User: How does a binder grip a sheet where hydrophobic side chains lie among charged ones? The target is primosomal replication protein N from Candidatus Kinetoplastibacterium, and the design is a three-helix minibinder.

Target: MNNLEIDVTFIENKGLRYTKTGIPVLEMLLENYSKVMESGLEREVRFQILSVAIGYITDILINMPIGCKFSAKGFIAPAYRGSALLKFHLQEIYNT

Starting binder: GNSSREDERELDLIINFATGYADRYERLAGEGIPPERIALMREMTRALAIERLEVDDPELRREAREAIARLRRLLAQ

Expert: It has to cover nonpolar surface without stranding the polar groups it buries. Every structure and outcome here is a computational prediction, with nothing measured. Each candidate mutates the running best binder, initially your starting sequence.

User: What does Asn16→Ala do?

Expert: Binder Asn16, in helix 1, rests against target Phe75 and His89. Predicted affinity decreases sharply. No reliable pose emerges, suggesting that alanine is too small to replace the amide against these rings.

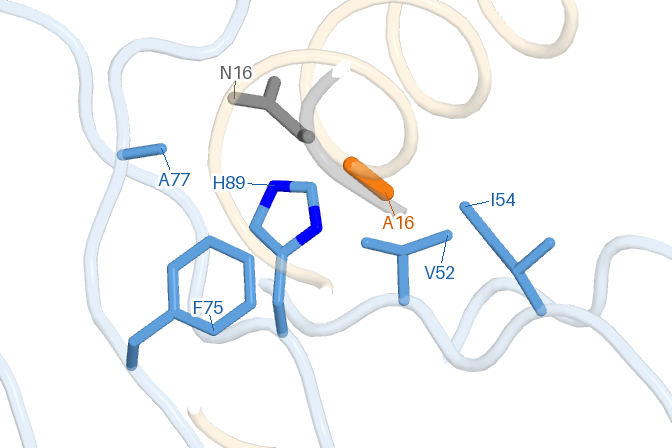
Asn16→Ala overlaid on the earlier pose, old side chain gray and new orange, with target Val52, Ile54, Phe75 and His89 blue. Only one of the repeated predictions is pictured each time, with dashes for its possible hydrogen bonds; the text follows the consensus of the predictions, so the two can differ.

User: And Gly20→Ala, Arg24→Ile and Ala69→Arg?

Expert: In helix 1, Gly20 and Arg24 hydrogen-bond to target Gln91, and Arg24 pairs with target Glu92 near Lys73. Binder Ala69 has no steady contact. This candidate ranks far lower, without a dependable pose. Crowding at the glycine or lost polar bonds could be responsible.

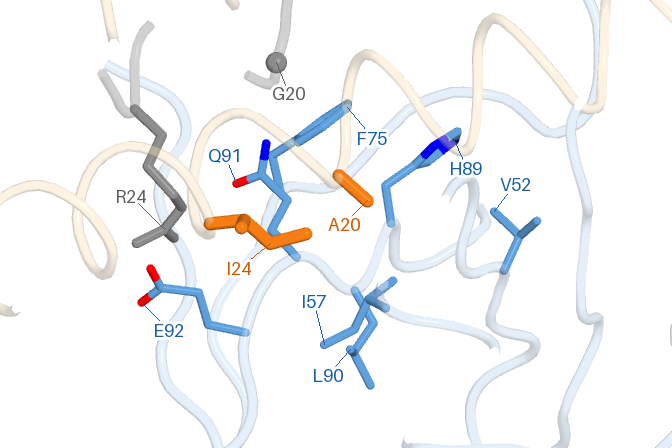
Arg24→Ile and Gly20→Ala on the earlier pose, with target Phe75, Gln91 and Glu92.

User: What about Arg37→Gln?

Expert: This helix 2 arginine lies against target Tyr56 and forms a salt bridge with target Glu92. Predicted affinity increases, making this the running best. Glutamine gives up the bridge but keeps the tyrosine contact and adds a hydrogen bond there, which may suit the site better.

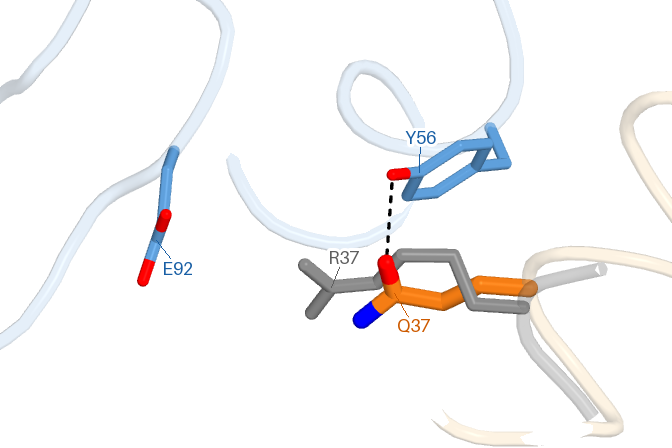
Arg37→Gln with target Tyr56 and Glu92.

User: Arg24→Glu with Glu43→Gln?

Expert: Binder Arg24 contacts target Gln91 and Glu92, while Glu43 in helix 2 has no steady partner. Predicted affinity is lower. Glu24 pairs with target Lys73 but sits near the like-charged Glu92, and Gln43 bonds to the backbone of target Tyr56. The pose shifts and binder Glu10 and Tyr21 each lose a hydrogen bond, possibly outweighing the gains.

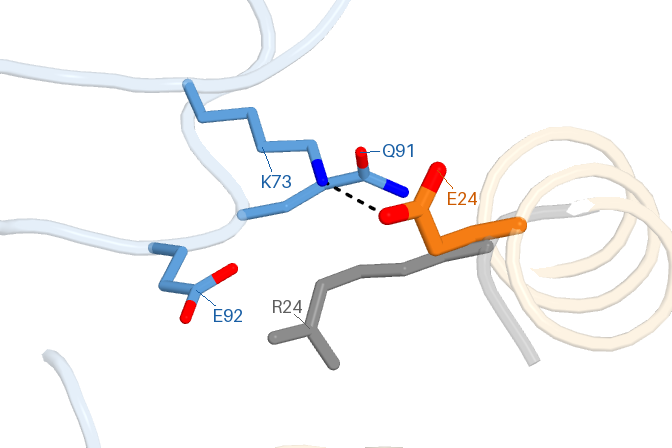
Arg24→Glu with target Lys73, Gln91 and Glu92.

User: How do Glu10→Met and Ile15→Val fare?

Expert: In helix 1, Glu10 hydrogen-bonds to target Thr19, Lys20 and Thr21, and Ile15 grazes target Arg81. The pair ranks lower. Methionine touches target Thr19 and Val25, and valine has no steady contact. Nonpolar packing apparently fails to repay the lost hydrogen bonds, though binder Asp12 also loses its salt bridge.

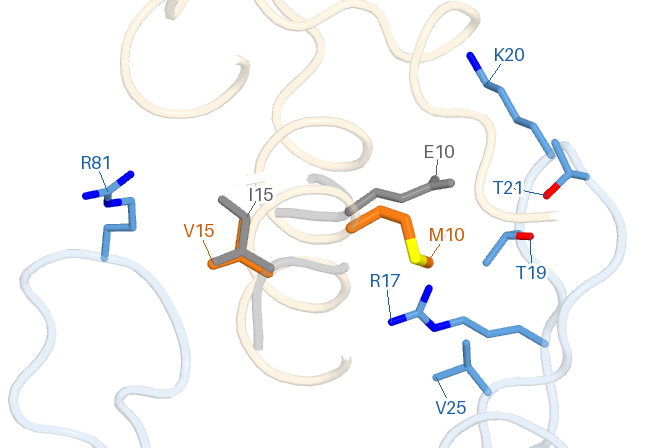
Glu10→Met and Ile15→Val with target Thr19, Lys20, Val25 and Arg81.

User: Phe17→Tyr, Tyr21→Trp and Arg27→Leu?

Expert: Along helix 1, Phe17 touches target Ile54, Tyr21 meets target Tyr56 and bonds to the Gln91 backbone, and Arg27 brushes target Asn3. Predicted affinity is much lower, with no settled pose. The larger rings may not fit, but no mutation is isolated.

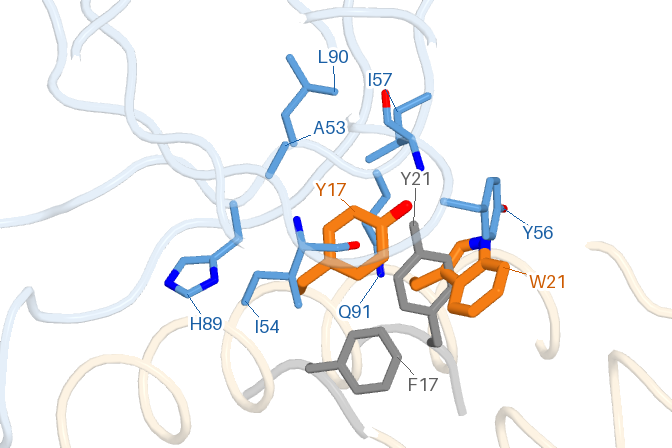
Tyr21→Trp and Phe17→Tyr on the earlier pose, with target Ile54, Tyr56 and Gln91.

User: What about Glu10→Ala with Leu48→Ile?

Expert: Glu10 bonds to the target's Thr19 to Thr21 stretch, and Leu48 in helix 2 touches target Ile23. Predicted affinity decreases. Isoleucine keeps that contact, whereas alanine merely touches target Thr19. As with methionine, the missing hydrogen bonds are a likely cause.

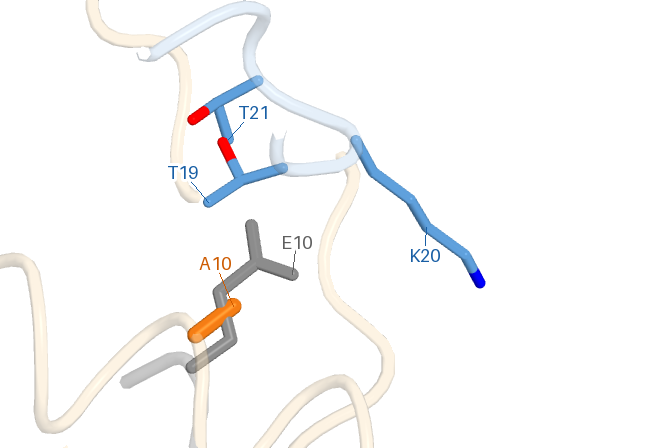
Glu10→Ala with target Thr19, Lys20 and Thr21.

User: Asp12→Asn and Asn16→Phe?

Expert: Binder Asp12 pairs with target Arg81, and Asn16 sits against target Phe75 and His89. The candidate ranks far lower and cannot be placed reliably. Either removing the charge or forcing a ring into asparagine's space could explain it.

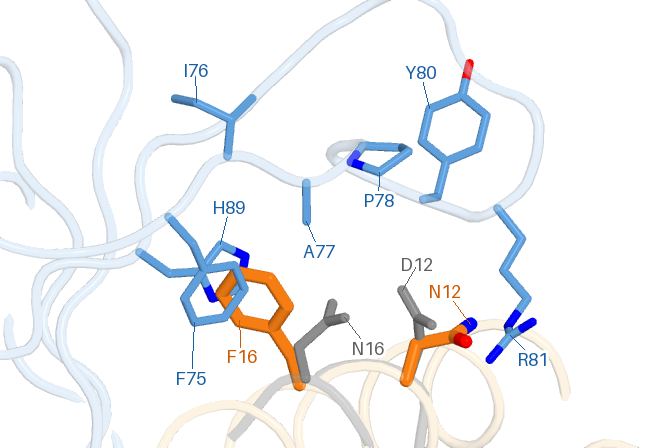
Asn16→Phe and Asp12→Asn on the earlier pose, with target Phe75, Arg81 and His89.

User: And Arg24→Trp, Gln37→Glu and Met44→Gln?

Expert: Arg24 pairs with target Glu92, Gln37 bonds to target Tyr56, and Met44 in helix 2 covers target Ile23 and Gly55. Predicted affinity decreases greatly. The pose is uncertain, perhaps because a salt bridge and a hydrophobic side chain disappear together.

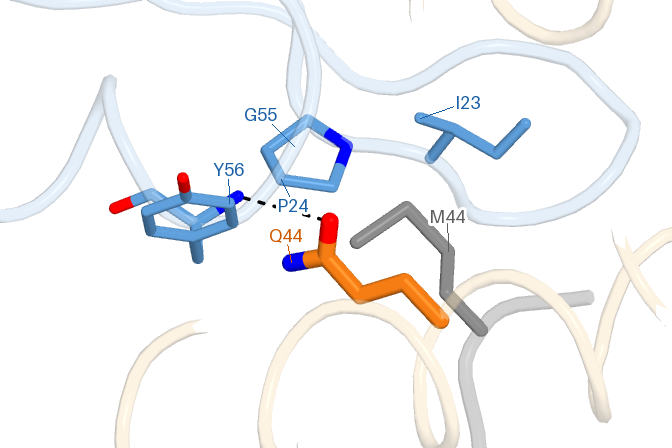
Met44→Gln with target Ile23, Gly55 and Tyr56.

User: Leu13→Ile together with Asn16→Ala?

Expert: Leu13 in helix 1 touches target Ile54, and Asn16 meets target Phe75 and His89. This ranks far lower. Isoleucine retains its contact, but alanine no longer reaches the histidine. Since Asn16→Ala was already costly alone, it is the likelier cause.

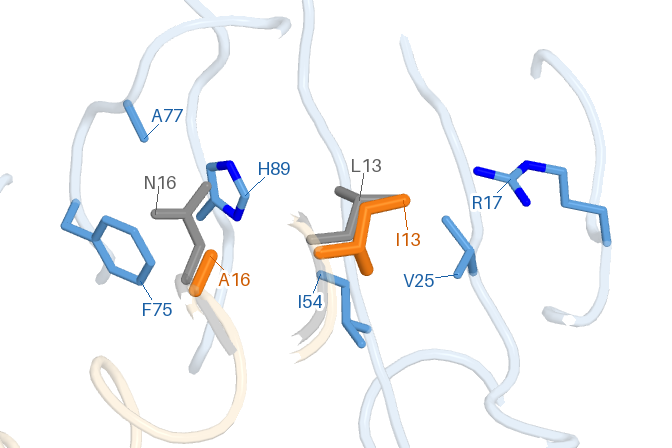
Leu13→Ile and Asn16→Ala with target Ile54, Phe75 and His89.

User: What does Glu43→Gln do alone?

Expert: Binder Glu43 has no lasting target contact. Predicted affinity is essentially unchanged, and glutamine finds no partner either. The running best still carries only Arg37→Gln.

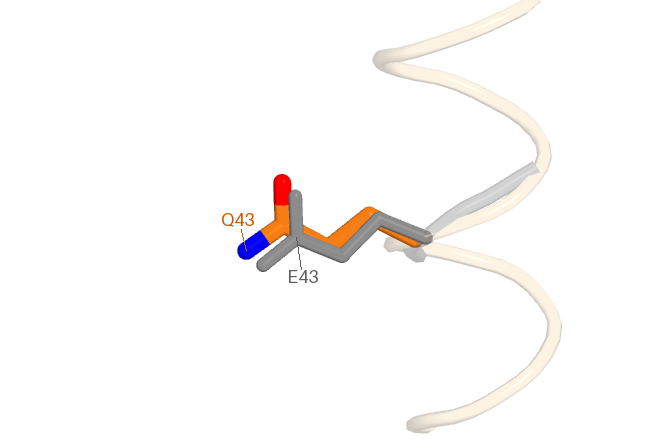
Glu43→Gln, with no target residue near enough to draw.

User: Gly20→His, Leu40→Phe and Ala49→Val?

Expert: The Gly20 backbone bonds to target Gln91. In helix 2, Leu40 lies against target Tyr56 and Ala49 skims target Thr21. Predicted affinity is far lower, with no convincing pose. All three add bulk, so crowding is plausible, as in the earlier candidate replacing Gly20.

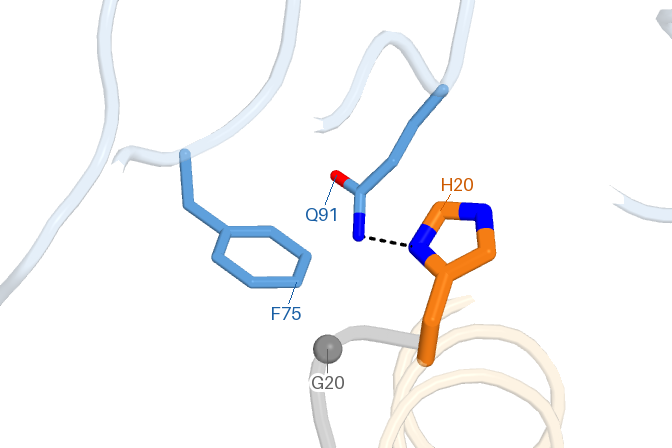
Gly20→His with target Phe75 and Gln91.

User: What about Arg24→Glu, Arg42→Glu and Glu43→Gln?

Expert: Arg24 contacts target Gln91 and Glu92, while Arg42 and Glu43 in helix 2 lack steady partners. This candidate ranks higher, and all three mutations enter the running best. Glu24 pairs with target Lys73, still near Glu92, and Gln43 touches target Ile23. Binder Asn16 gains a hydrogen bond to target His89, and binder Leu13 and Phe17 reach target Val52.

Without Arg42→Glu, the other two mutations ranked lower, so it makes the difference in this combination. Glu42 has no steady target contact to explain that; it may act through charge interactions within the binder.

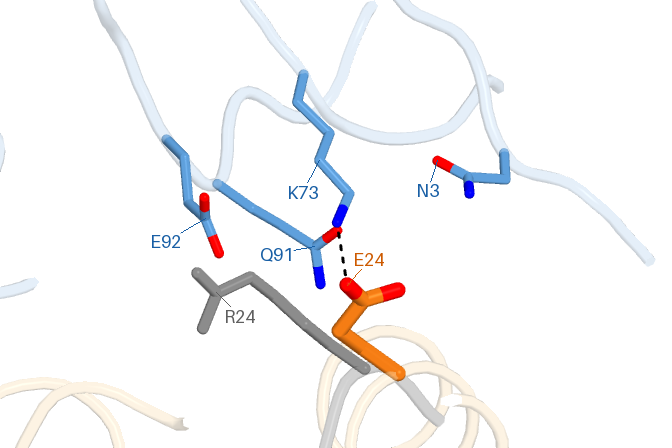
Arg24→Glu with target Asn3, Lys73, Gln91 and Glu92.

User: Asp7→Tyr and Glu36→Ser?

Expert: Asp7 in helix 1 forms a salt bridge with target Lys20, and Glu36 in helix 2 leans on target Tyr56. Predicted affinity decreases steeply, leaving no trustworthy pose. Losing either contact could matter.

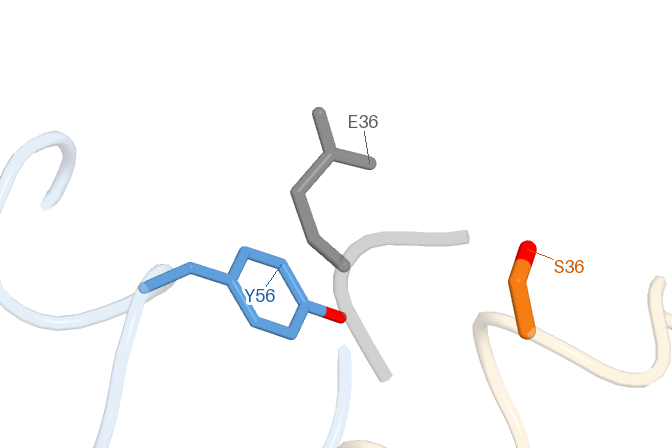
Glu36→Ser on the earlier pose, with target Tyr56.

User: How does Phe17→Asp fare?

Expert: Binder Phe17 now nestles among target Val52, Ala53, Ile54, Phe75 and His89. The mutant ranks far lower and has no clear placement. Aspartate probably leaves a gap and brings a charge onto a largely nonpolar patch, where shedding its water is expensive.

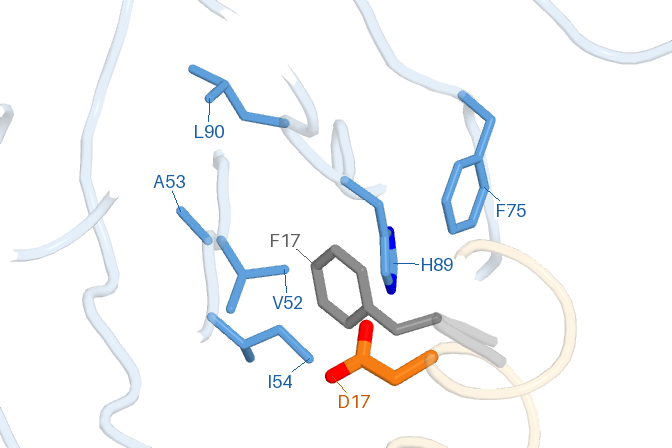
Phe17→Asp on the earlier pose, with target Val52, Ile54, Phe75 and His89.

User: Ile33→Val with Glu51→Gln?

Expert: Neither Ile33, in a binder loop, nor Glu51, in helix 2, contacts the target steadily. Predicted affinity is much higher, and both mutations join the running best. Valine still has no partner, but Gln51 packs against target Thr21 and hydrogen-bonds to it. Binder Glu10 gains a salt bridge to target Arg17, while binder Ile14 and Ile50 reach target Thr19 and Thr21, respectively. A neutral amide may settle against this loop more easily than a carboxylate, though valine could contribute indirectly.

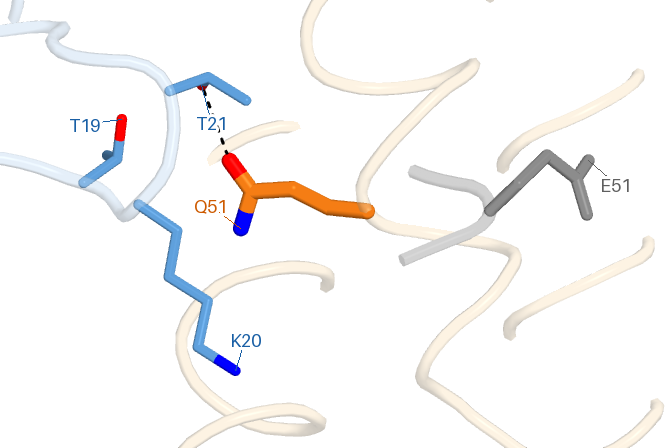
Glu51→Gln, with the old binder overlaid on the new pose, beside target Thr19, Lys20 and Thr21.

User: And Tyr21→Thr, Glu36→Ile and Glu63→Gln?

Expert: Binder Tyr21 bonds to the backbone of target Gln91, Glu36 touches target Tyr56, and Glu63 in helix 3 pairs with target Arg81. The combination ranks far lower, its pose unresolved. Threonine's shorter reach and the lost charge are both possible causes.

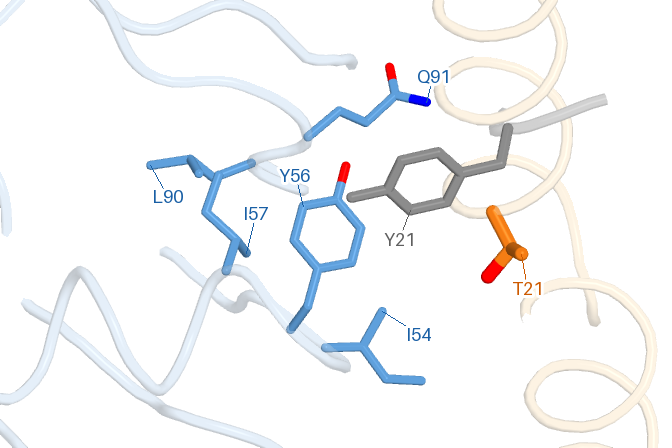
Tyr21→Thr on the earlier pose, with target Ile54, Tyr56 and Gln91.

User: Asp7→Met with Leu60→Gln?

Expert: Asp7 pairs with target Lys20, and Leu60 in helix 3 rests against target Arg81. There is a large decrease in predicted affinity and no reliable pose. Methionine cannot form the salt bridge, although altered packing at the arginine may also count.

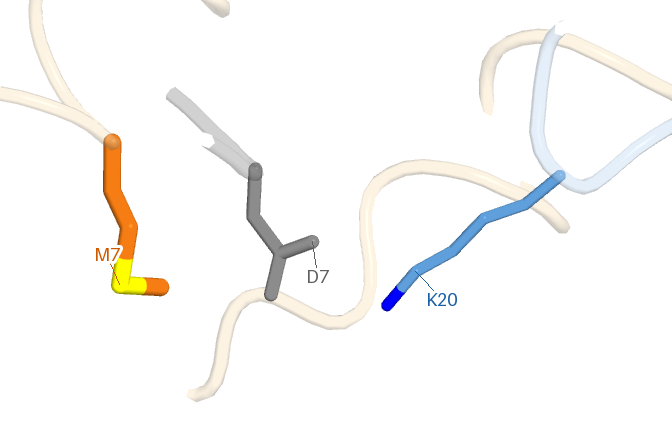
Asp7→Met on the earlier pose, with target Lys20.

User: What about Asp7→Tyr alone?

Expert: The aspartate's partner is again target Lys20. Predicted affinity is far lower, with no dependable placement. This mutation suffices by itself, and a lost salt bridge would fit every candidate that replaces Asp7.

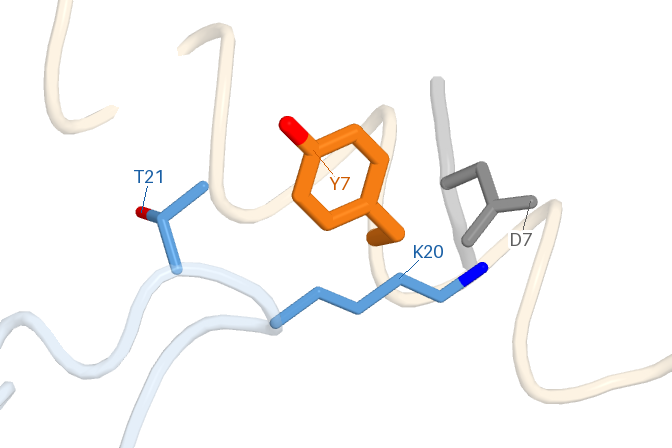
Asp7→Tyr with target Lys20 and Thr21.

User: Which design ranks highest overall?

Expert: The one carrying Arg24→Glu, Ile33→Val, Arg37→Gln, Arg42→Glu, Glu43→Gln and Glu51→Gln. It ranks far higher than the start, and its interface is predicted with confidence.

Its sequence: GNSSREDERELDLIINFATGYADEYERLAGEGVPPEQIALMEQMTRALAIQRLEVDDPELRREAREAIARLRRLLAQ

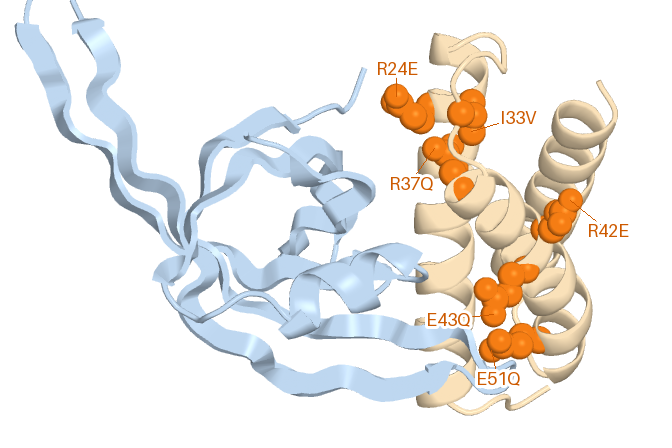
The whole final complex, target pale blue and binder pale orange, with side chains that differ from the start as orange spheres.

User: So what does this target want from a binder?

Expert: The predictions favor a hydrophobic center with polar partners around it. Binder Phe17 covers target Val52, Ile54 and Phe75, with binder Leu13 alongside and the Asn16 amide bonding to target His89. Binder Gly20 and Tyr21 hold target Gln91, though the case for keeping them rests on combined mutations.

At the rim, they favor acids facing the target's bases: binder Asp7 at target Lys20, Glu10 at target Arg17 and the nearby loop backbone, and probably Asp12 and Glu63 at target Arg81. Binder Glu24 pairs with target Lys73 but ranks higher only in the candidate that adds Glu42. On helix 2, neutral amides appear to suit positions 37 and 51, although Gln37 has no steady contact in the final complex.

They disfavor charge in place of binder Phe17, shrinking Asn16, uncharged replacements for Asp7 or Glu10 and, less certainly, added bulk around Gly20.